User: Which surface of the target, the eukaryotic 13 kDa ribonucleoprotein-associated protein, does this minibinder cover?

Target: MSAQPNPKAFPLANAQLTNQILDLIQQAQHYKQLKKGANEATKTLNRGICEFIVMTADVEPIEIVLHLPLLCEDKNVPYVFLPSKTALGRACGVSRPVIAASVTTNEARELNAQIQAVKNEIEKLLI

Starting binder: DARLIYMLELLEEVIEFKERELREVERGEYDDPFADFNADEIREVLAQLRRRYRKLERRLRAQ

Modelled complex:
């Protein structure tokens, strides 16, 4: 039986947006604008340096990451679920799964247009 | 508001989960490769979630 998406993993990015986000995450890692892990992502929210949060829908139990959507709502930070923790891990440049990541601000601004485009797409899903 | 009620129910569930995590970390029983919070970090998350819950609860009562 194919896996069913967890209904708590809302919003879930479609394939096109998933690929766009994974590409941006790979670039964010290169520019040191990426924090990996649920705890590190939480810290970026608290510090006010977070542009958006990604999580994965295939984490078990999903409650491990569910404080992140709730904190993002409080701080008006866009957030989205991707289907695969393995794919997110590869985009983050590690050989193990990653269940959450944060794309952070950078004064250099090289990624700003891509970051804003992703934020706009995520915000459409959250309406 | 259905969204407000949903958010309050989700907050209750996540607060309970984080409270359980805190107890397990404090007892030295927590072993999850994806969660690397210490007890103080969980307490900070709980404080934020509880504050959000009270804010939304007040909104619901004012309707």
């Amino acid at each position: 039986m194919s896996a069913q998406p967890n209904p708590k993993a809302f919003p879930l990015a479609n394939a096109q947006l998933t690929n766009q986000i994974l590409d941006l995450i790979q670039q964010a890692q290169h520019y040191k604008q990426l924090k990996k892990g649920a705890n590190e992502a939480t810290k970026t929210l608290n510090r006010g340096i977070c542009e958006f949060i990604v999580m994965t829908a295939d984490v078990e139990p999903i409650e491990i990451v569910l404080h992140l959507p709730l904190l993002c709502e409080d701080k008006n930070v866009p957030y989205v679920f991707l289907p695969s923790k393995t794919a997110l891990g590869r985009a983050c440049g590690v050989s193990r799964p990653v269940i959450a990541a944060s794309v952070t601000t950078n004064e250099a601004r090289e990624l700003n247009a891509q970051i804003q485009a992703v934020k706009n797409e995520i915000e459409k899903l959250l309406i | 508001d259905a969204r407000l009620i949903y958010m309050l129910e989700l907050l209750e569930e996540v607060i309970e989960f984080k409270e359980r995590e805190l107890r397990e970390v404090e007892r030295g029983e927590y072993d999850d490769p994806f969660a690397d919070f210490n007890a103080d970090e969980i307490r900070e998350v709980l404080a934020q979630l509880r504050r959000r819950y009270r804010k939304l609860e007040r909104r619901l009562r004012a309707q």

Advisor: Its two helices and connecting loop cover a mostly helical patch around target H67 and L70, extending to N39 and P97. All structures and outcomes here are computed, with nothing measured in a lab. Each trial mutates the baseline, the best binder so far.

User: The first trial is E13→S + F34→L. Binder E13 pairs with target K8, and loop residue F34 rests on target K85, P97 and I99. Is weaker binding predicted?

Advisor: Yes, weaker binding is predicted. Serine loses the salt bridge, and leucine keeps only target P97 and I99. Their effects can't be separated.

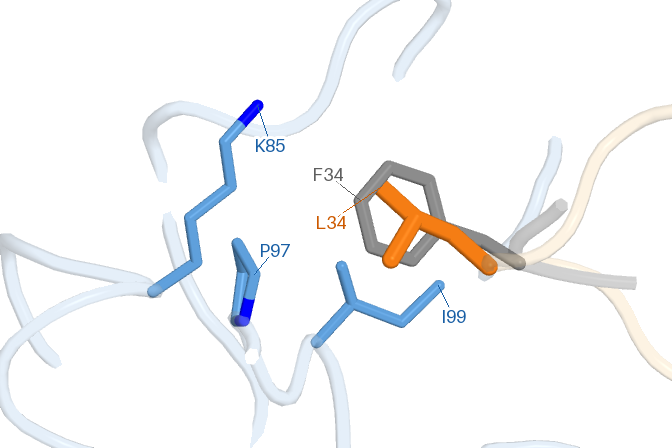
F34→L beside target K85, P97 and I99, with the old side chain gray, the new orange and the target blue. Only one of the repeated predictions is pictured each time, with dashes for its possible hydrogen bonds; the text counts only contacts that most of the models share.

User: In K18→R + A35→R + E41→K, the original lysine hydrogen-bonds to target H67, alanine grazes I64, and glutamate engages N39 and K43. How does the variant compare?

Advisor: It is predicted to bind far worse. Both arginines reach target I64, but binder K41 loses the hydrogen bond and salt bridge. Placing positive charge near target K43 may contribute.

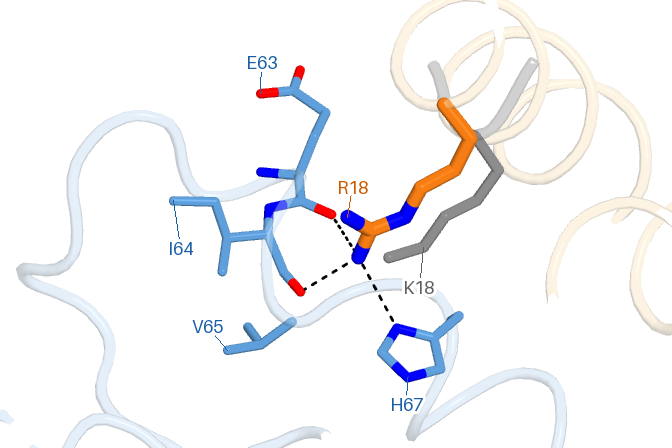
K18→R near target I64 and H67.

User: Binder R3 pairs with target E73, and loop residue F37 lies against target A38, N39 and H67. Any benefit from R3→E + F37→N?

Advisor: None; it's a large predicted liability. The salt bridge disappears and asparagine only brushes target N39, probably a poor substitute for a broad ring.

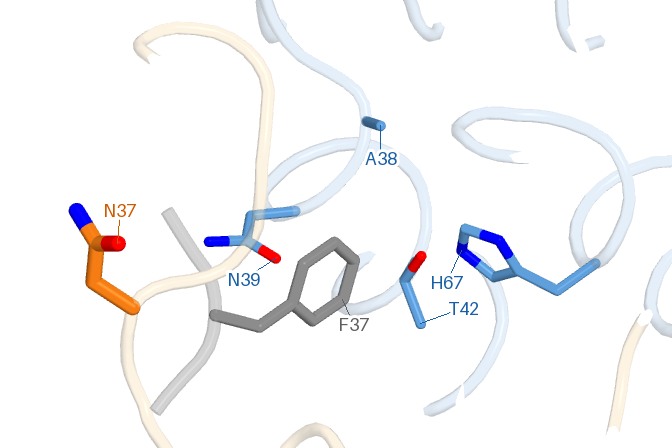
F37→N near target A38, N39 and H67.

User: Binder A35 and E44 skim target I64 and N46 respectively, while Q48, in helix 2, hydrogen-bonds to target N46 and contacts L71. Is binding lost with A35→L + E44→L + Q48→N?

Advisor: Yes, predicted binding declines. Neither leucine finds a lasting partner, and asparagine seems too short to maintain glutamine's contacts.

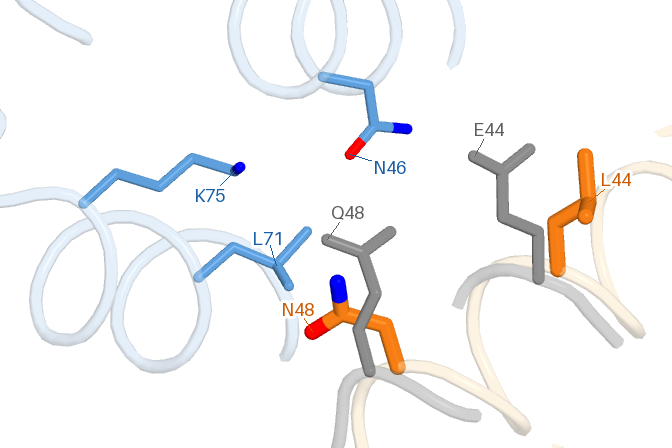
Q48→N + E44→L near target N46 and L71.

User: Binder V14, in helix 1, nestles against target L66, H67 and L70. Where does V14→I + Q48→N land, again shortening that glutamine?

Advisor: Far below the baseline in the predictions. Isoleucine retains only target L66, asparagine switches to target D74, and binder L10 leaves target L70. Extra bulk may disturb a close fit.

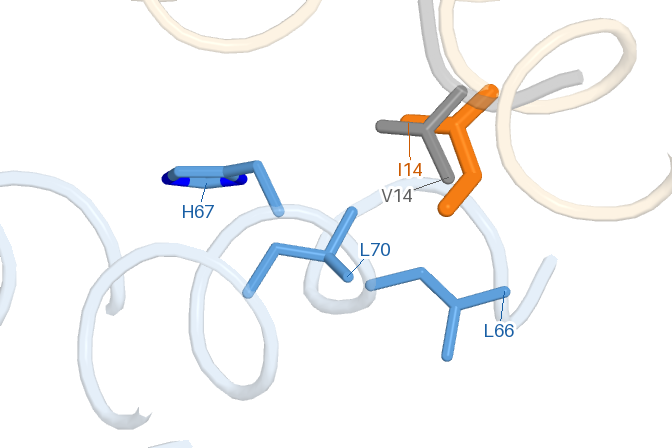
V14→I beside target L66, H67 and L70.

User: K18→V + F34→L replaces the lysine on target H67 and the ring on K85, P97 and I99. Should weaker binding be expected?

Advisor: Yes, much weaker binding is expected. Valine makes no stable contact, the loop shifts toward target I64, and binder F37 leaves target H67. Lysine's reach may help hold this arrangement.

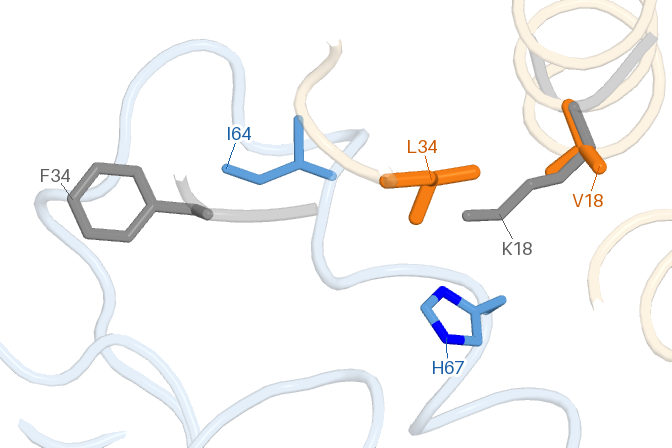
F34→L + K18→V near target I64 and H67, with the old binder overlaid on the new pose.

User: F34→L + V45→S changes that same ring and a helix 2 valine touching target H67. How does binding compare?

Advisor: It is modelled as far worse. Leucine holds only target I99, serine scarcely reaches H67, and binder K18 loses its hydrogen bond there. The histidine plausibly needs nonpolar support.

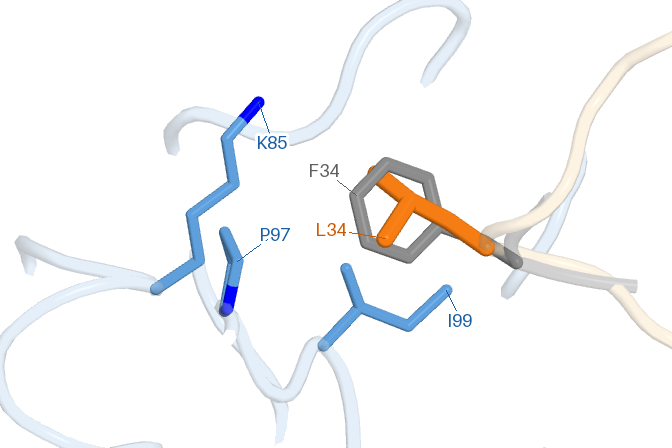
F34→L near target K85, P97 and I99.

User: F34→M + V45→A + Q48→Y changes those two positions again, along with the glutamine on target N46 and L71. Any benefit?

Advisor: None; predicted binding is far worse. The variant can't be placed reliably on the target, so there are no contacts to explain the loss.

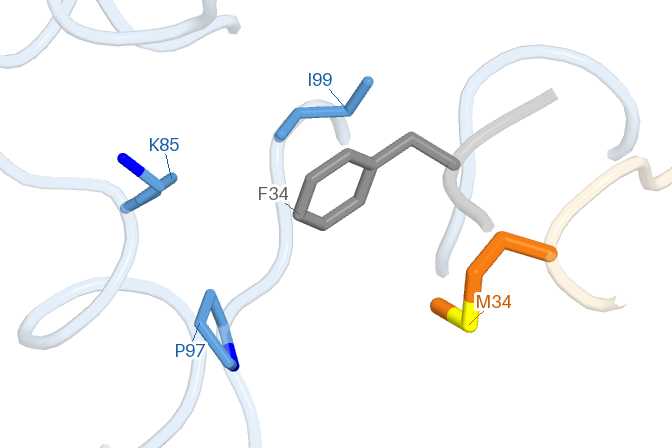
F34→M near target K85, P97 and I99, with the variant overlaid on the baseline's pose.

User: Is binding lost with R3→L + F37→L, replacing the partners of target E73 and of A38, N39 and H67?

Advisor: Yes, the predicted cost is large. Binder L3 disengages and L37 keeps only target N39, suggesting that hydrophobicity alone can't stand in for both the charge and the ring.

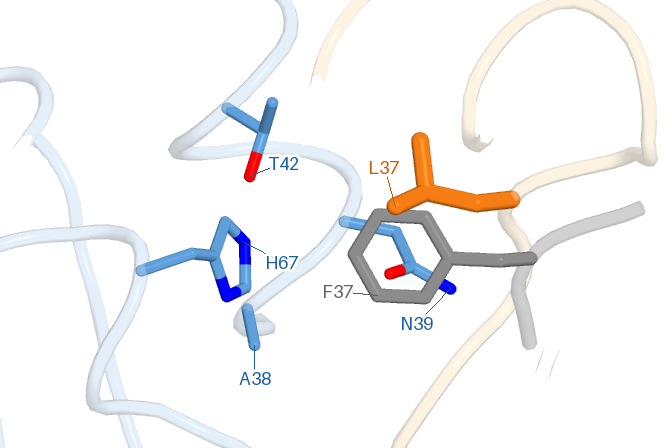
F37→L near target A38, N39 and H67.

User: Binder L11 leans on target L70, and loop residue D32 grazes target I64. Where does L11→T + D32→N land?

Advisor: Above the baseline in predicted binding, so both mutations carry forward. Threonine still contacts target L70, asparagine settles against I64, and binder R52 gains target L70 and a salt bridge to E73. A smaller residue at 11 may let the helices settle, or a neutral one at 32 may suit its nonpolar neighbour.

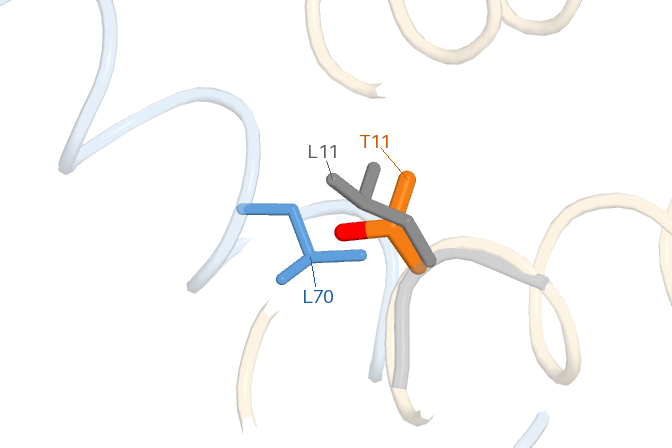
L11→T beside target L70.

User: F37→N + E41→S + L49→T alters the ring on target A38, N39 and H67, the glutamate on N39 and K43, and a leucine on H67 and L70. Would one anticipate a loss?

Advisor: Yes, a large one is predicted. Asparagine disengages, and serine and threonine make only glancing contacts. These small polar groups probably leave the central patch poorly covered.

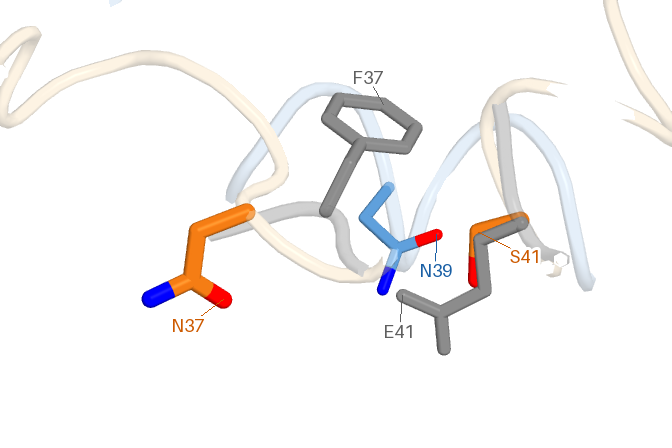
F37→N + E41→S near target N39, with the old binder overlaid on the new pose.

User: Binder T11 touches target L70, and binder D36's backbone hydrogen-bonds to target N39, beside that ring. How does T11→G + D36→M + F37→V compare?

Advisor: Predicted binding is far worse. Methionine lies against target N39, but glycine hardly meets L70 and valine has no lasting partner. Lost packing is a likely cause.

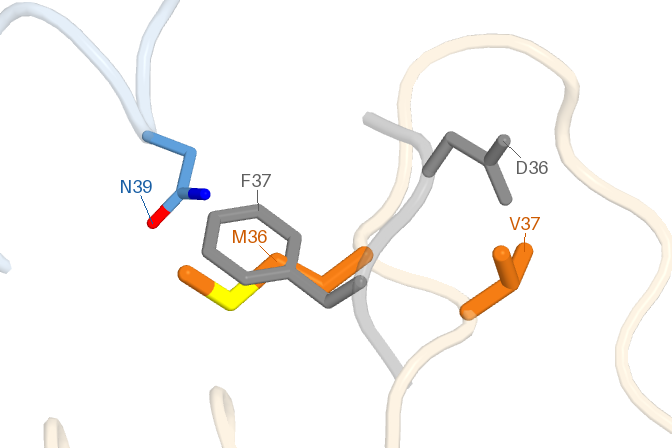
F37→V + D36→M near target N39, with the old binder overlaid on the new pose.

User: Any benefit from V14→S + V45→A, shrinking two valines that contact target H67?

Advisor: None; it's a severe predicted liability. Serine keeps target L66 and hydrogen-bonds to the H67 backbone, while alanine loses contact. The new bond apparently can't repay the missing nonpolar surface.

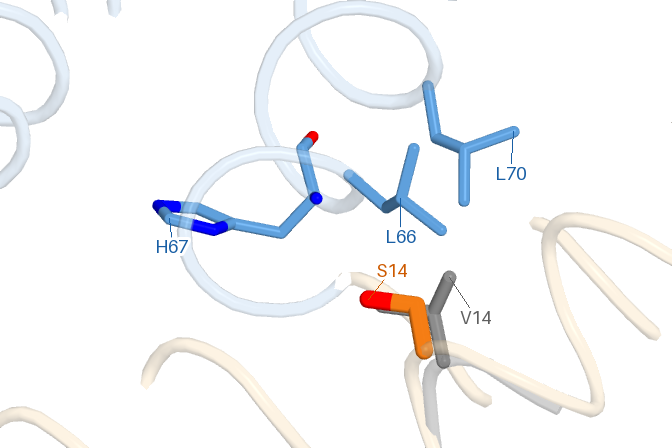
V14→S beside target L66, H67 and L70.

User: Binder E13 pairs with target K8, and binder R52 with target E73 and D74. Is binding lost with E13→D + R52→N?

Advisor: No, it's predicted to be preserved, and the baseline stays. Those salt bridges vanish, though asparagine still touches target D74. Such charge pairs may add little because water competes for them.

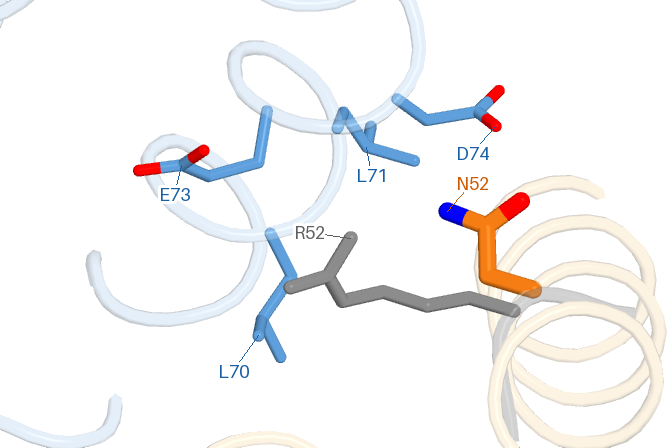
R52→N near target L70, E73 and D74.

User: Binder Y6 skims target K8, and binder T11 sits on target L70. Where does Y6→D + T11→F land?

Advisor: Below the baseline, as modelled. Aspartate has no stable partner, and phenylalanine keeps target L70, but binder R52 loses target L70 and E73, possibly through crowding.

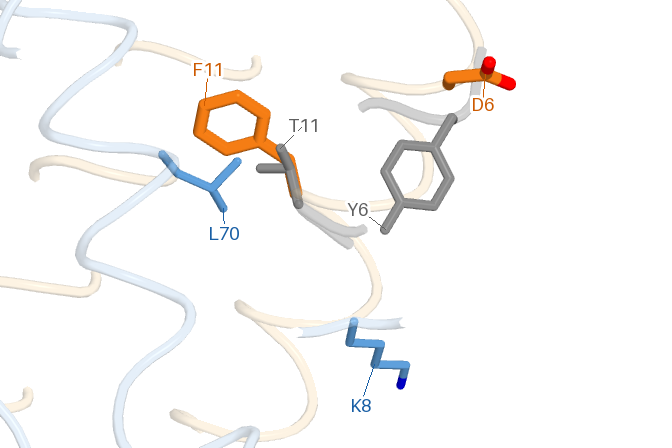
T11→F + Y6→D near target K8 and L70.

User: Binder F17 covers target P61, E63 and I64. Is weaker binding expected from R3→E + F17→I + E41→Y, which also replaces the partners of target E73 and K43?

Advisor: Yes, much weaker binding is expected. Both salt bridges go, and isoleucine retains only target E63. Tyrosine contacts target N39 and T42 and hydrogen-bonds to H67, perhaps displacing binder F37, which leaves that histidine.

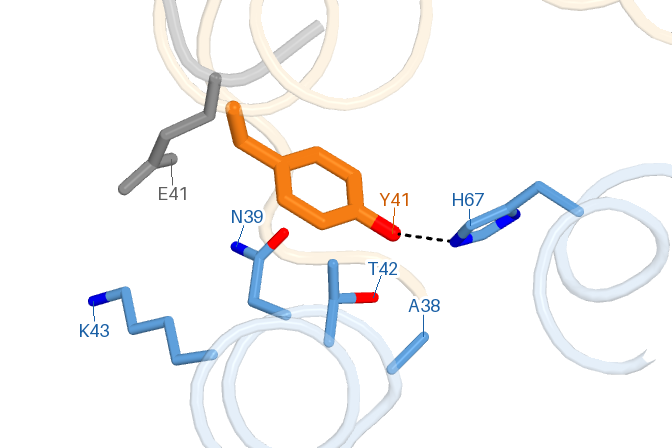
E41→Y near target N39, T42, K43 and H67.

User: In M7→L + F34→L + R52→Y, methionine grazes target L70 and E73, the ring covers K85, P97 and I99, and arginine engages L70, E73 and D74. How does the variant compare?

Advisor: It is predicted to bind better and becomes the baseline. Both leucines keep their predecessors' contacts, tyrosine rests on target L70 and D74 without salt bridges, and binder K18 gains a hydrogen bond to target I64's backbone. Aromatic packing may help, though no mutation is isolated. F34→L, present in earlier losses, evidently can be accommodated.

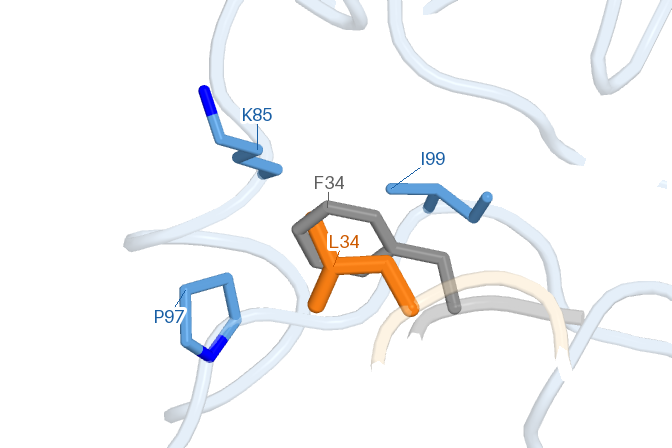
F34→L against target K85, P97 and I99.

User: Binder L22 and L46 lack stable target contacts, and E44 brushes target N46. Any benefit from L22→A + E44→R + L46→I?

Advisor: No predicted benefit or harm, so the baseline stays. None of the new side chains engages the target, which probably explains it.

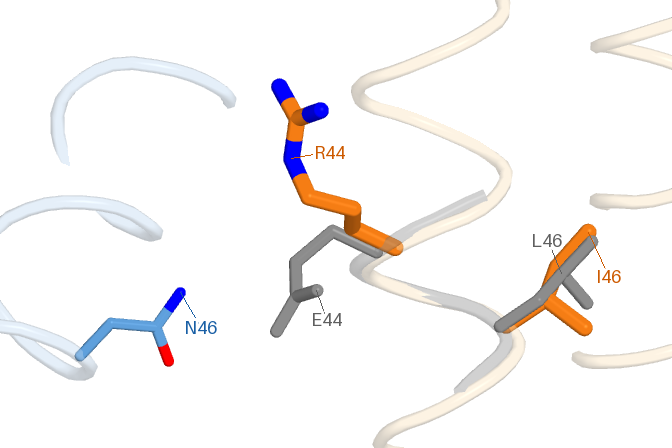
E44→R + L46→I with target N46.

User: Which design is best overall, and what does this target want?

Advisor: The best predicted binder carries M7→L + L11→T + D32→N + F34→L + R52→Y: DARLIYLLELTEEVIEFKERELREVERGEYDNPLADFNADEIREVLAQLRRYYRKLERRLRAQ

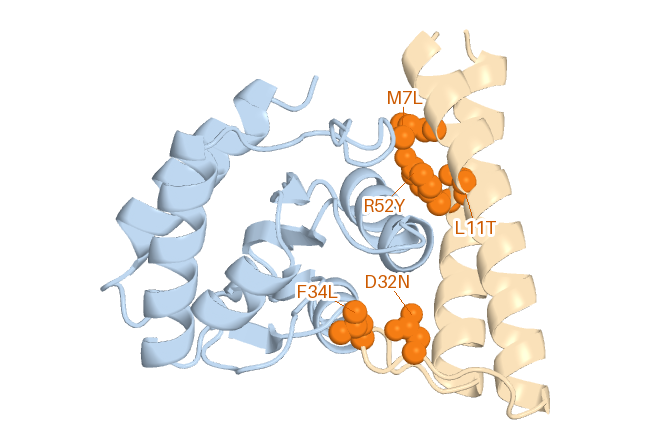
The final complex, with the target pale blue, the binder pale orange and the changed side chains as orange spheres.

The predictions favor close nonpolar packing around target H67 and L70 from binder L10, V14, V45 and L49, with a modest side chain at 11. They favor rings at binder 17 and 37, and accept leucine at 34 and tyrosine at 52. The favored polar partners are long: binder K18 for target H67, binder E41 for target N39 and K43, binder Q48 for target N46, and binder R3 for target E73.

They disfavor shrinking binder F37, altering the central valines, shortening Q48, putting a ring at 11 or reversing the charge at 3 or 41. Since every trial combines mutations, each of these preferences is an inference.